# Side-chain replacements in a minibinder for a bacterial WYL domain-containing protein

Target sequence (possibly one domain of the protein): MKRIGEYYRETVMSLPKKERELREFEHISDELTIERDLFGWQLYSDKKYIECRSEEEARYLRVFFSMGLNEIYVPKNDEYLKSILPELEKLKKRTDEIIDDYLYGILSRKKRAQIRHAVYMEITAQET

Starting binder sequence: MKTEAEEELEFLQELQEAIQRIIKRLEKSSSGSSSKARREYFSDLKKADKRLQRSIDFLEKLIQ

Modelled complex:
């Protein structure tokens, strides 16, 4: 099973620069919600939001921004994005479960979240 | 082909390595900032590292 950082590097950072886009969202919450309105899709962190071009982009950004990142590259091609998204979500969920399972009872939920964010920042660090 | 136990071991090792890199970076920060929050954070990282090491040791013995 690939780890999420390895998967990101292999599927997104491997793309030519013109085929990926840096998305930025300065936020403070790791609880993100996806909303839909008449104009499109939004990804919310508390009262702040960023516009997304599709549900799939919103789901993709939620994976990484819920890790505590404020920026991440996203594929520009929508069909390619759709193709990598299921595995990405699966890897994120598995990572969260393992951190919680192994640190439960030793650290409070708040402290586990803090360590989870730091680990994700470390694992997804990019050397471009 | 890897078993579920072997995959979990590799995942735990990646998590521990990330934590250990953060710990080393904090130790090298010689600016002398020893706020209560920083000391608690460092302590939490050390607890996580120790817990992961015990789990890694257990899985390694189980897999042999």
């Amino acid at each position: 099973m690939k780890r999420i950082g390895e998967y990101y590097r292999e599927t997104v950072m491997s793309l030519p620069k013109k085929e990926r886009e840096l998305r930025e969202f300065e936020h403070i919450s790791d609880e993100l919600t996806i909303e839909r309105d008449l104009f499109g899709w939004q990804l919310y962190s508390d009262k702040k939001y960023i516009e997304c071009r599709s549900e799939e982009e919103a789901r993709y950004l939620r994976v990484f921004f819920s890790m505590g990142l404020n920026e991440i590259y996203v594929p520009k091609n929508d069909e390619y994005l759709k193709s990598i998204l299921p595995e990405l979500e699966k890897l994120k969920k598995r990572t969260d479960e393992i951190i919680d399972d192994y640190l439960y009872g030793i650290l409070s939920r708040k402290k586990r979240a803090q360590i989870r964010h730091a680990v994700y920042m470390e694992i997804t660090a990019q050397e471009t | 082909m890897k078993t579920e136990a072997e995959e979990e071991l590799e995942f735990l090792q990646e998590l521990q390595e990330a934590i250990q890199r953060i710990i080393k970076r904090l130790e090298k920060s010689s600016s002398g900032s020893s706020s209560k929050a920083r000391r608690e954070y460092f302590s939490d990282l050390k607890k996580a590292d120790k817990r992961l090491q015990r789990s890694i040791d257990f899985l390694e013995k189980l897999i042999q």

The site is mostly helical. It has a nonpolar stretch that includes target Ile98, Tyr102, Leu103, Ile115 and Val119, bordered by charged residues such as Arg94, Lys111 and Glu122. The 64-residue binder covers it with two helices. All structures, and all judgments of whether binding rises, falls or holds, come from computation rather than experiment. Each design is compared with the parent sequence, the best one up to that point.

## Helix 2 at target Leu103 and Gln114

A48Y enlarges a helix 2 residue that rests on target Leu103. The design is a poorer predicted binder. It yields no reliable pose, so its contacts are unknown, but a tyrosine ring may not fit where a methyl group did.

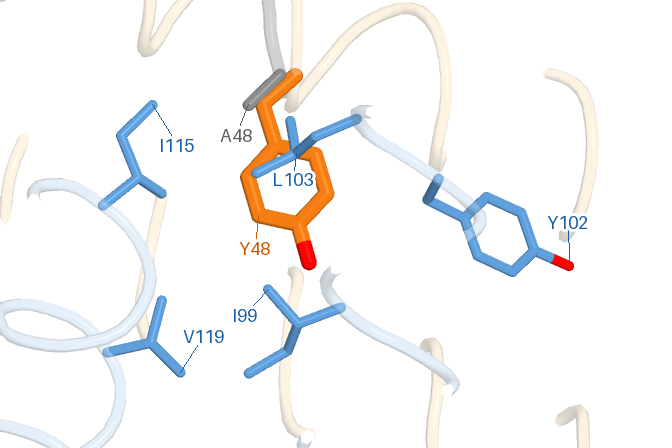
Binder replacement A48Y near target Tyr102, Leu103 and Ile115, with the old side chain gray, the new one orange and target residues blue. Dashes in these pictures mark polar contacts in a single prediction; only those that persist from model to model count as bonds in the text.

Y41F removes the hydroxyl from binder Tyr41, which lies against target Gln114. Predicted affinity is higher, and this becomes the parent sequence. Phe41 keeps Gln114 and adds Ile115, although binder Lys47 leaves target Ile106. The less polar ring probably settles more easily on nonpolar surface.

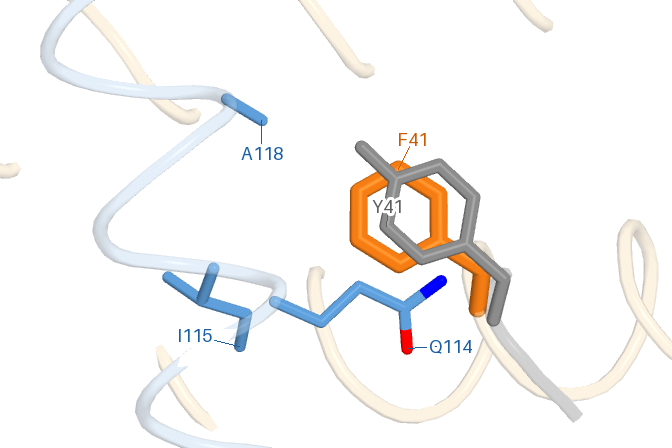
Y41F beside target Gln114, Ile115 and Ala118.

## The polar rim

The next design combines E14H, R25L and R51L. Binder Glu14 touches target Arg3 and Ile123, Arg25 forms a salt bridge with Glu122, and Arg51 hydrogen-bonds to the Tyr102 backbone while contacting Tyr102, Leu103 and Ile106. It scores far below the parent sequence, with no dependable pose. Losing several charged groups may be responsible, but their effects cannot be separated.

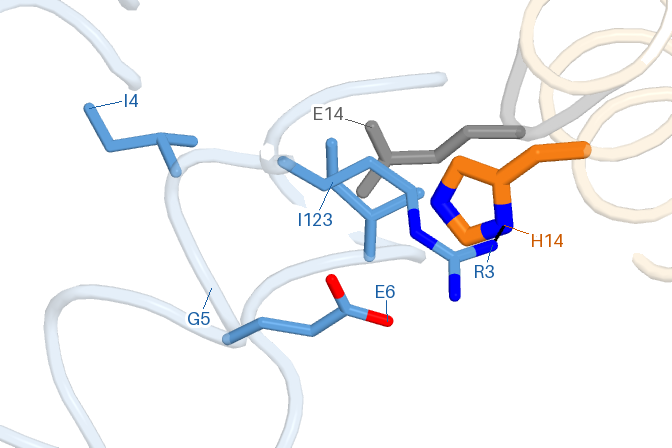
E14H near target Arg3, Gly5 and Ile123.

I22F and R51Q alter binder Ile22, which sits on target Ala118 and Glu122, and the same Arg51. The pair is predicted to destabilize the complex severely, and the binder cannot be placed with confidence. The ring could crowd Ala118, or the shorter, neutral glutamine could be a poor substitute for arginine.

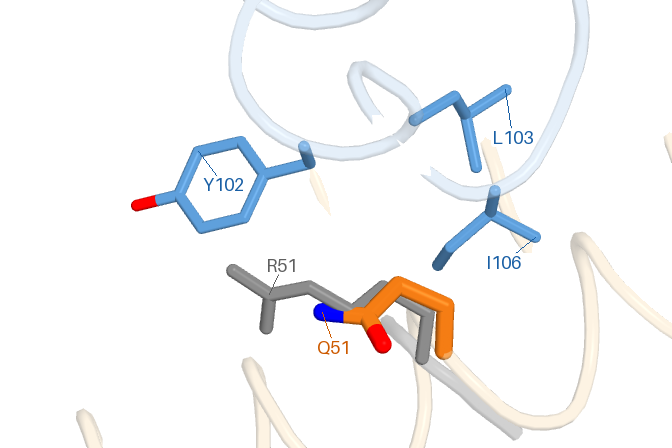
R51Q beside target Tyr102, Leu103 and Ile106.

E10F changes a helix 1 residue that only grazes target Arg3, while R51K again replaces the arginine at Tyr102. This design is predicted to bind more tightly, and both replacements are carried forward. Phe10 lies across target Met1, Lys2 and Arg3, whereas Lys51 retains only Ile106. The added ring packing plausibly drives the gain, though it is not tested alone. The hydrogen bond from position 51 is evidently dispensable here.

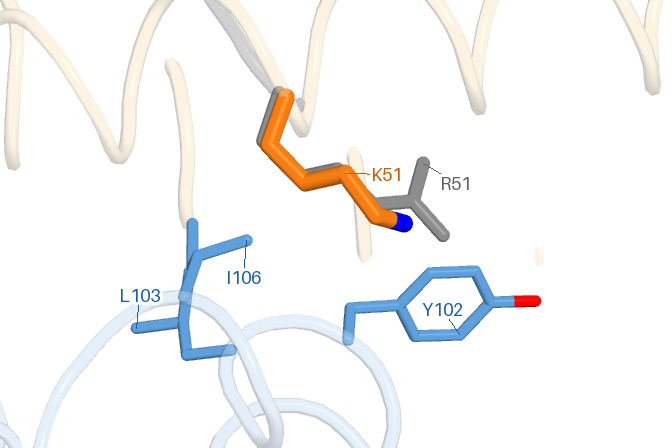
R51K with target Tyr102, Leu103 and Ile106.

E14Q, E17D and D44L change three binder acids. Glu14 contacts target Arg3 and Ile123, Glu17 pairs with Arg3, and Asp44 touches Leu107 and pairs with Lys111. Predicted affinity is much lower. Asp17 preserves its salt bridge, Gln14 trades Ile123 for a hydrogen bond to Thr95, and Leu44 loses Lys111. Binder Glu8 also loses its bridge to target Arg94, and binder Arg21 nears the like-charged Arg3. The cost may be spread over these polar changes.

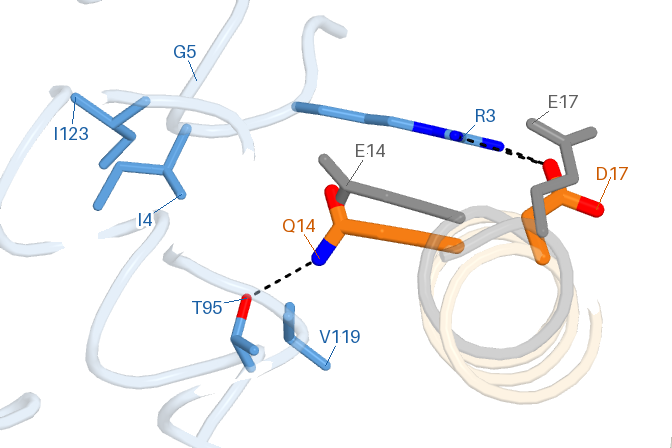
E14Q and E17D near target Arg3, Thr95 and Ile123.

## The central stretch and outlying positions

I63L changes a residue at the end of helix 2 that has no lasting target contact. Predicted affinity is essentially unchanged, and the parent sequence stays. Leu63 is equally detached, which probably explains the indifference.

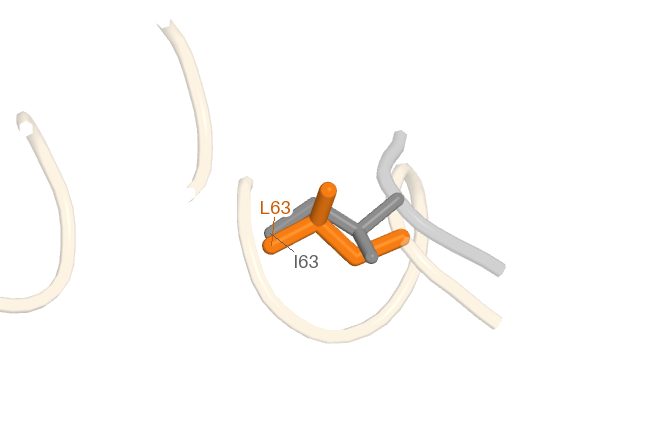
I63L, with no target residue near enough to show.

K2R, E7Y and L12Y all fall in helix 1. Binder Lys2 brushes target Met1, Glu7 rests on it, and Leu12 contacts Ile98 and Tyr102. The result is a much poorer predicted binder without a trustworthy pose. Tyrosine may be too bulky at position 12, but the other replacements could contribute.

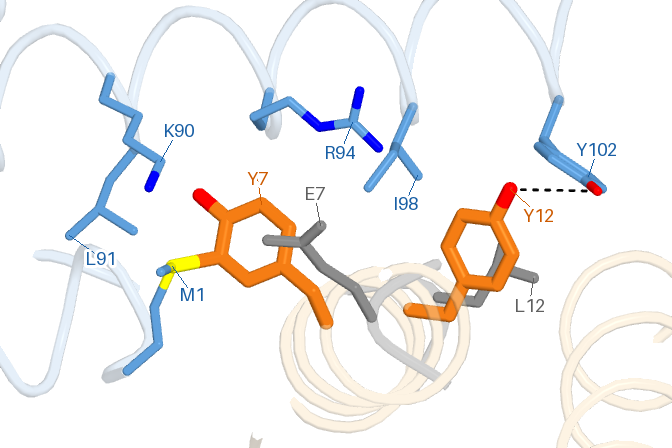
E7Y and L12Y near target Met1, Arg94, Ile98 and Tyr102.

L12V shortens that same leucine, and S33L changes a binder loop residue with no stable target contact. The design scores below the parent sequence. Val12 still reaches Ile98 and Tyr102, and Leu33 stays unengaged. Binder Ala48 loses target Leu103 while other packing is gained, so the contacts offer no clear explanation.

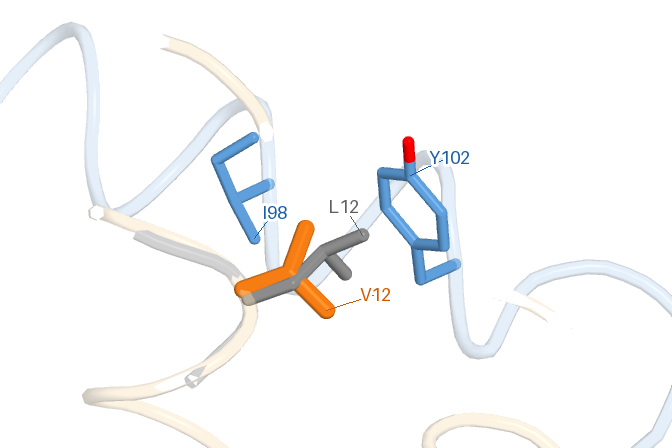
L12V against target Ile98 and Tyr102.

L15V and R21N replace binder Leu15, which contacts target Ile99 and Val119, and Arg21, which pairs with Glu122. The design scores about level with the parent sequence and is not adopted. Val15 exchanges Val119 for Ile98, and Asn21 disengages. The lost salt bridge seems expendable, perhaps because binder Arg25 also pairs with Glu122.

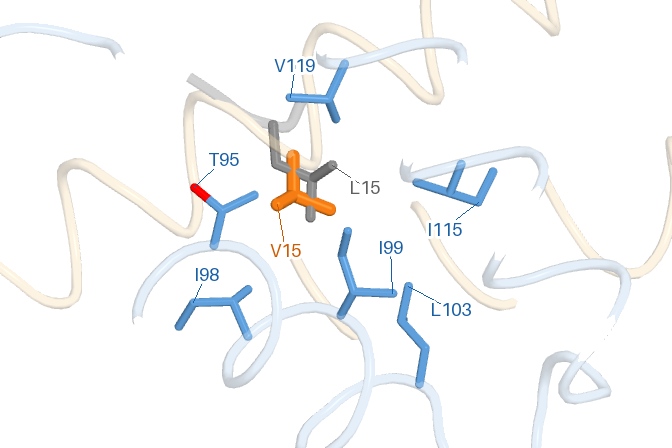
L15V among target Ile98, Ile99 and Val119.

F41D and F42Y alter binder Phe41, which lies on target Gln114 and Ile115, and Phe42, which has no persistent target contact. The design is predicted to bind far more weakly, and no reliable pose emerges. The likelier cause is exchanging a ring for a small charged group beside Ile115.

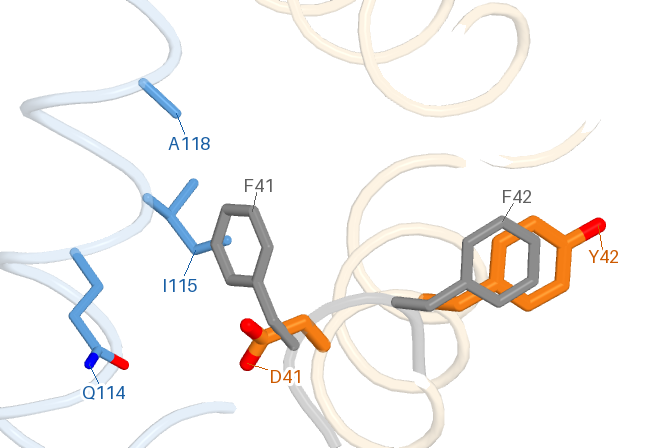
F41D and F42Y near target Gln114, Ile115 and Ala118.

L12V, L15I and I22L reshape three aliphatic residues of helix 1. Leu12 contacts target Ile98 and Tyr102, Leu15 contacts Ile99 and Val119, and Ile22 contacts Ala118, Val119 and Glu122. The combination is predicted to stabilize the complex and becomes the parent sequence. Ile15 spans Thr95, Ile98, Ile99 and Val119, while Val12 keeps only Tyr102 and Leu22 gives up Val119. Binder Phe10 and Glu14 gain backbone hydrogen bonds at target Arg3 and Gly5, respectively. The helix may seat better as a whole. Since L12V also occurs in a lower-scoring design, it cannot be credited on its own.

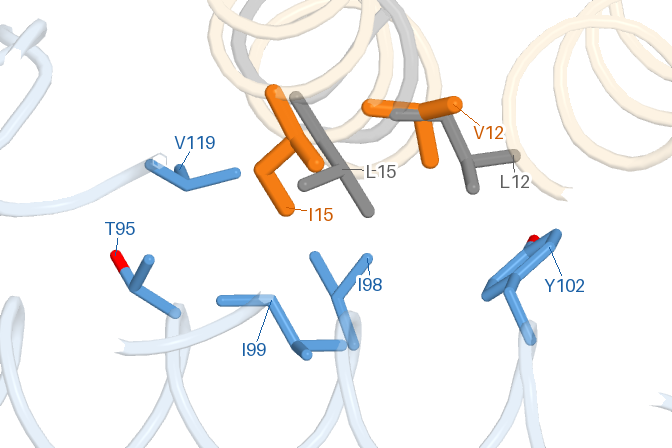
L15I and L12V with target Thr95, Ile98, Ile99, Tyr102 and Val119.

## Around target Arg94 and Lys111

F11H changes a binder ring that contacts target Met1, Arg3, Leu91, Arg94 and Ile98. Predicted affinity is sharply lower. His11 retains only Arg94 and Ile98, suggesting that a smaller, more polar ring cannot fill this largely nonpolar space.

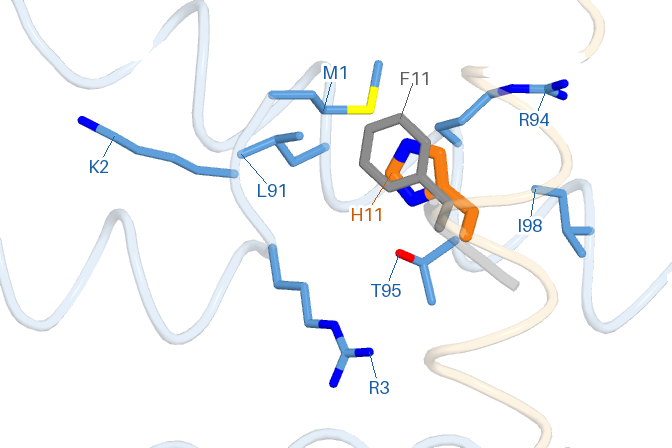
F11H among target Met1, Arg3, Leu91, Arg94 and Ile98.

E8Q neutralizes binder Glu8, which forms a salt bridge with target Arg94 and both packs against and hydrogen-bonds to Tyr102. The design is a far poorer predicted binder. Gln8 keeps only the hydrogen bond, and binder Phe10 loses its backbone bond to target Arg3. Because the two side chains are similar in size, the missing charge is the probable cause.

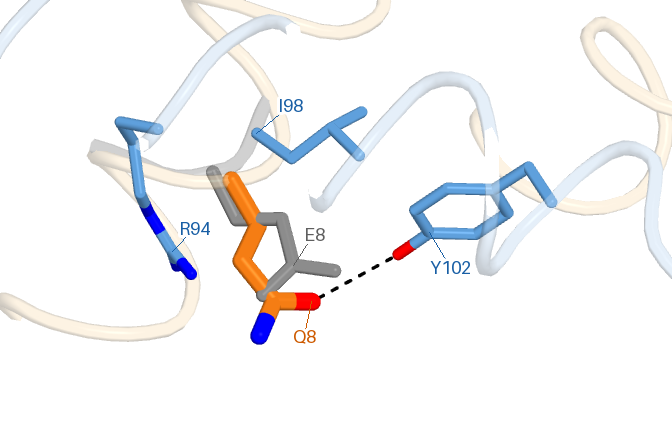
E8Q beside target Arg94, Ile98 and Tyr102.

R38G and I63L change two helix 2 residues, neither in regular contact with the target. The design scores far below the parent sequence. Both positions remain unengaged, yet binder Glu8 loses its bridge to target Arg94, and the backbone bonds at Arg3 and Gly5 disappear. I63L alone is neutral in an earlier parent sequence, so suspicion falls on glycine, which may loosen the helix.

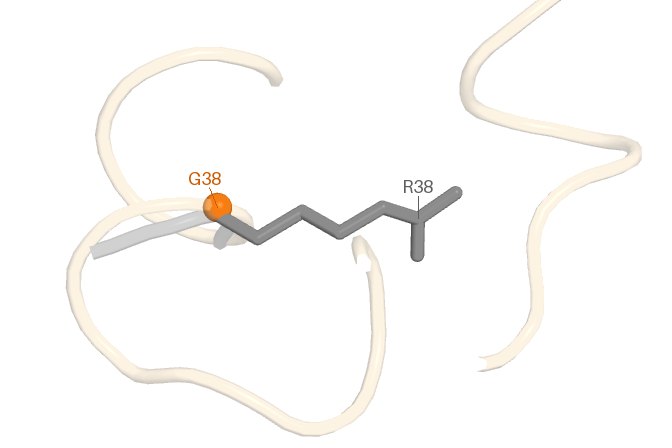
R38G, with the old binder overlaid on the new pose and no target residue close enough to show.

D44N neutralizes binder Asp44, which contacts target Leu107 and pairs with Lys111. Predicted affinity is about the same, and the parent sequence is retained. Asn44 touches both residues without the salt bridge, so that charge pair appears to contribute little.

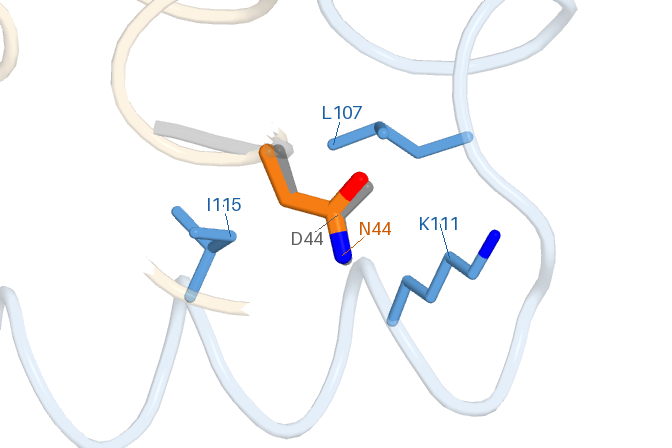
D44N near target Leu107, Lys111 and Ile115.

## What the target favors

The best design carries E10F, L12V, L15I, I22L, Y41F and R51K. It is a far better predicted binder than the starting sequence, and its interface is modelled with confidence.

Best binder sequence: MKTEAEEELFFVQEIQEAIQRLIKRLEKSSSGSSSKARREFFSDLKKADKKLQRSIDFLEKLIQ

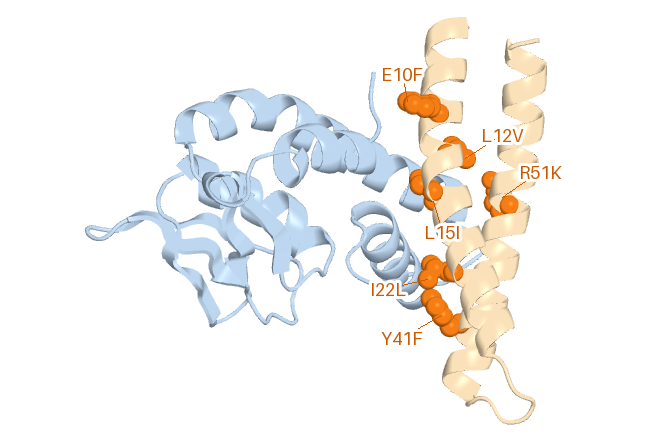
The final complex, with the target pale blue, the binder pale orange and side chains that differ from the start as orange spheres.

The predictions most clearly favor an acid at binder position 8, facing target Arg94 and Tyr102, and phenylalanines at 11, near Leu91 and Ile98, and at 41, on Gln114 and Ile115. With support only from combined replacements, they also favor a ring at position 10 over the target's N-terminus, aliphatic side chains at 12, 15 and 22, and lysine at 51. Position 48 does better with alanine than with tyrosine. The salt bridges from 21 and 44 appear optional.

The predictions argue against neutralizing Glu8 or putting histidine at 11. Less certainly, they disfavor aromatic bulk at 12 or 22, an acid at 41, and glycine within helix 2, even away from the target.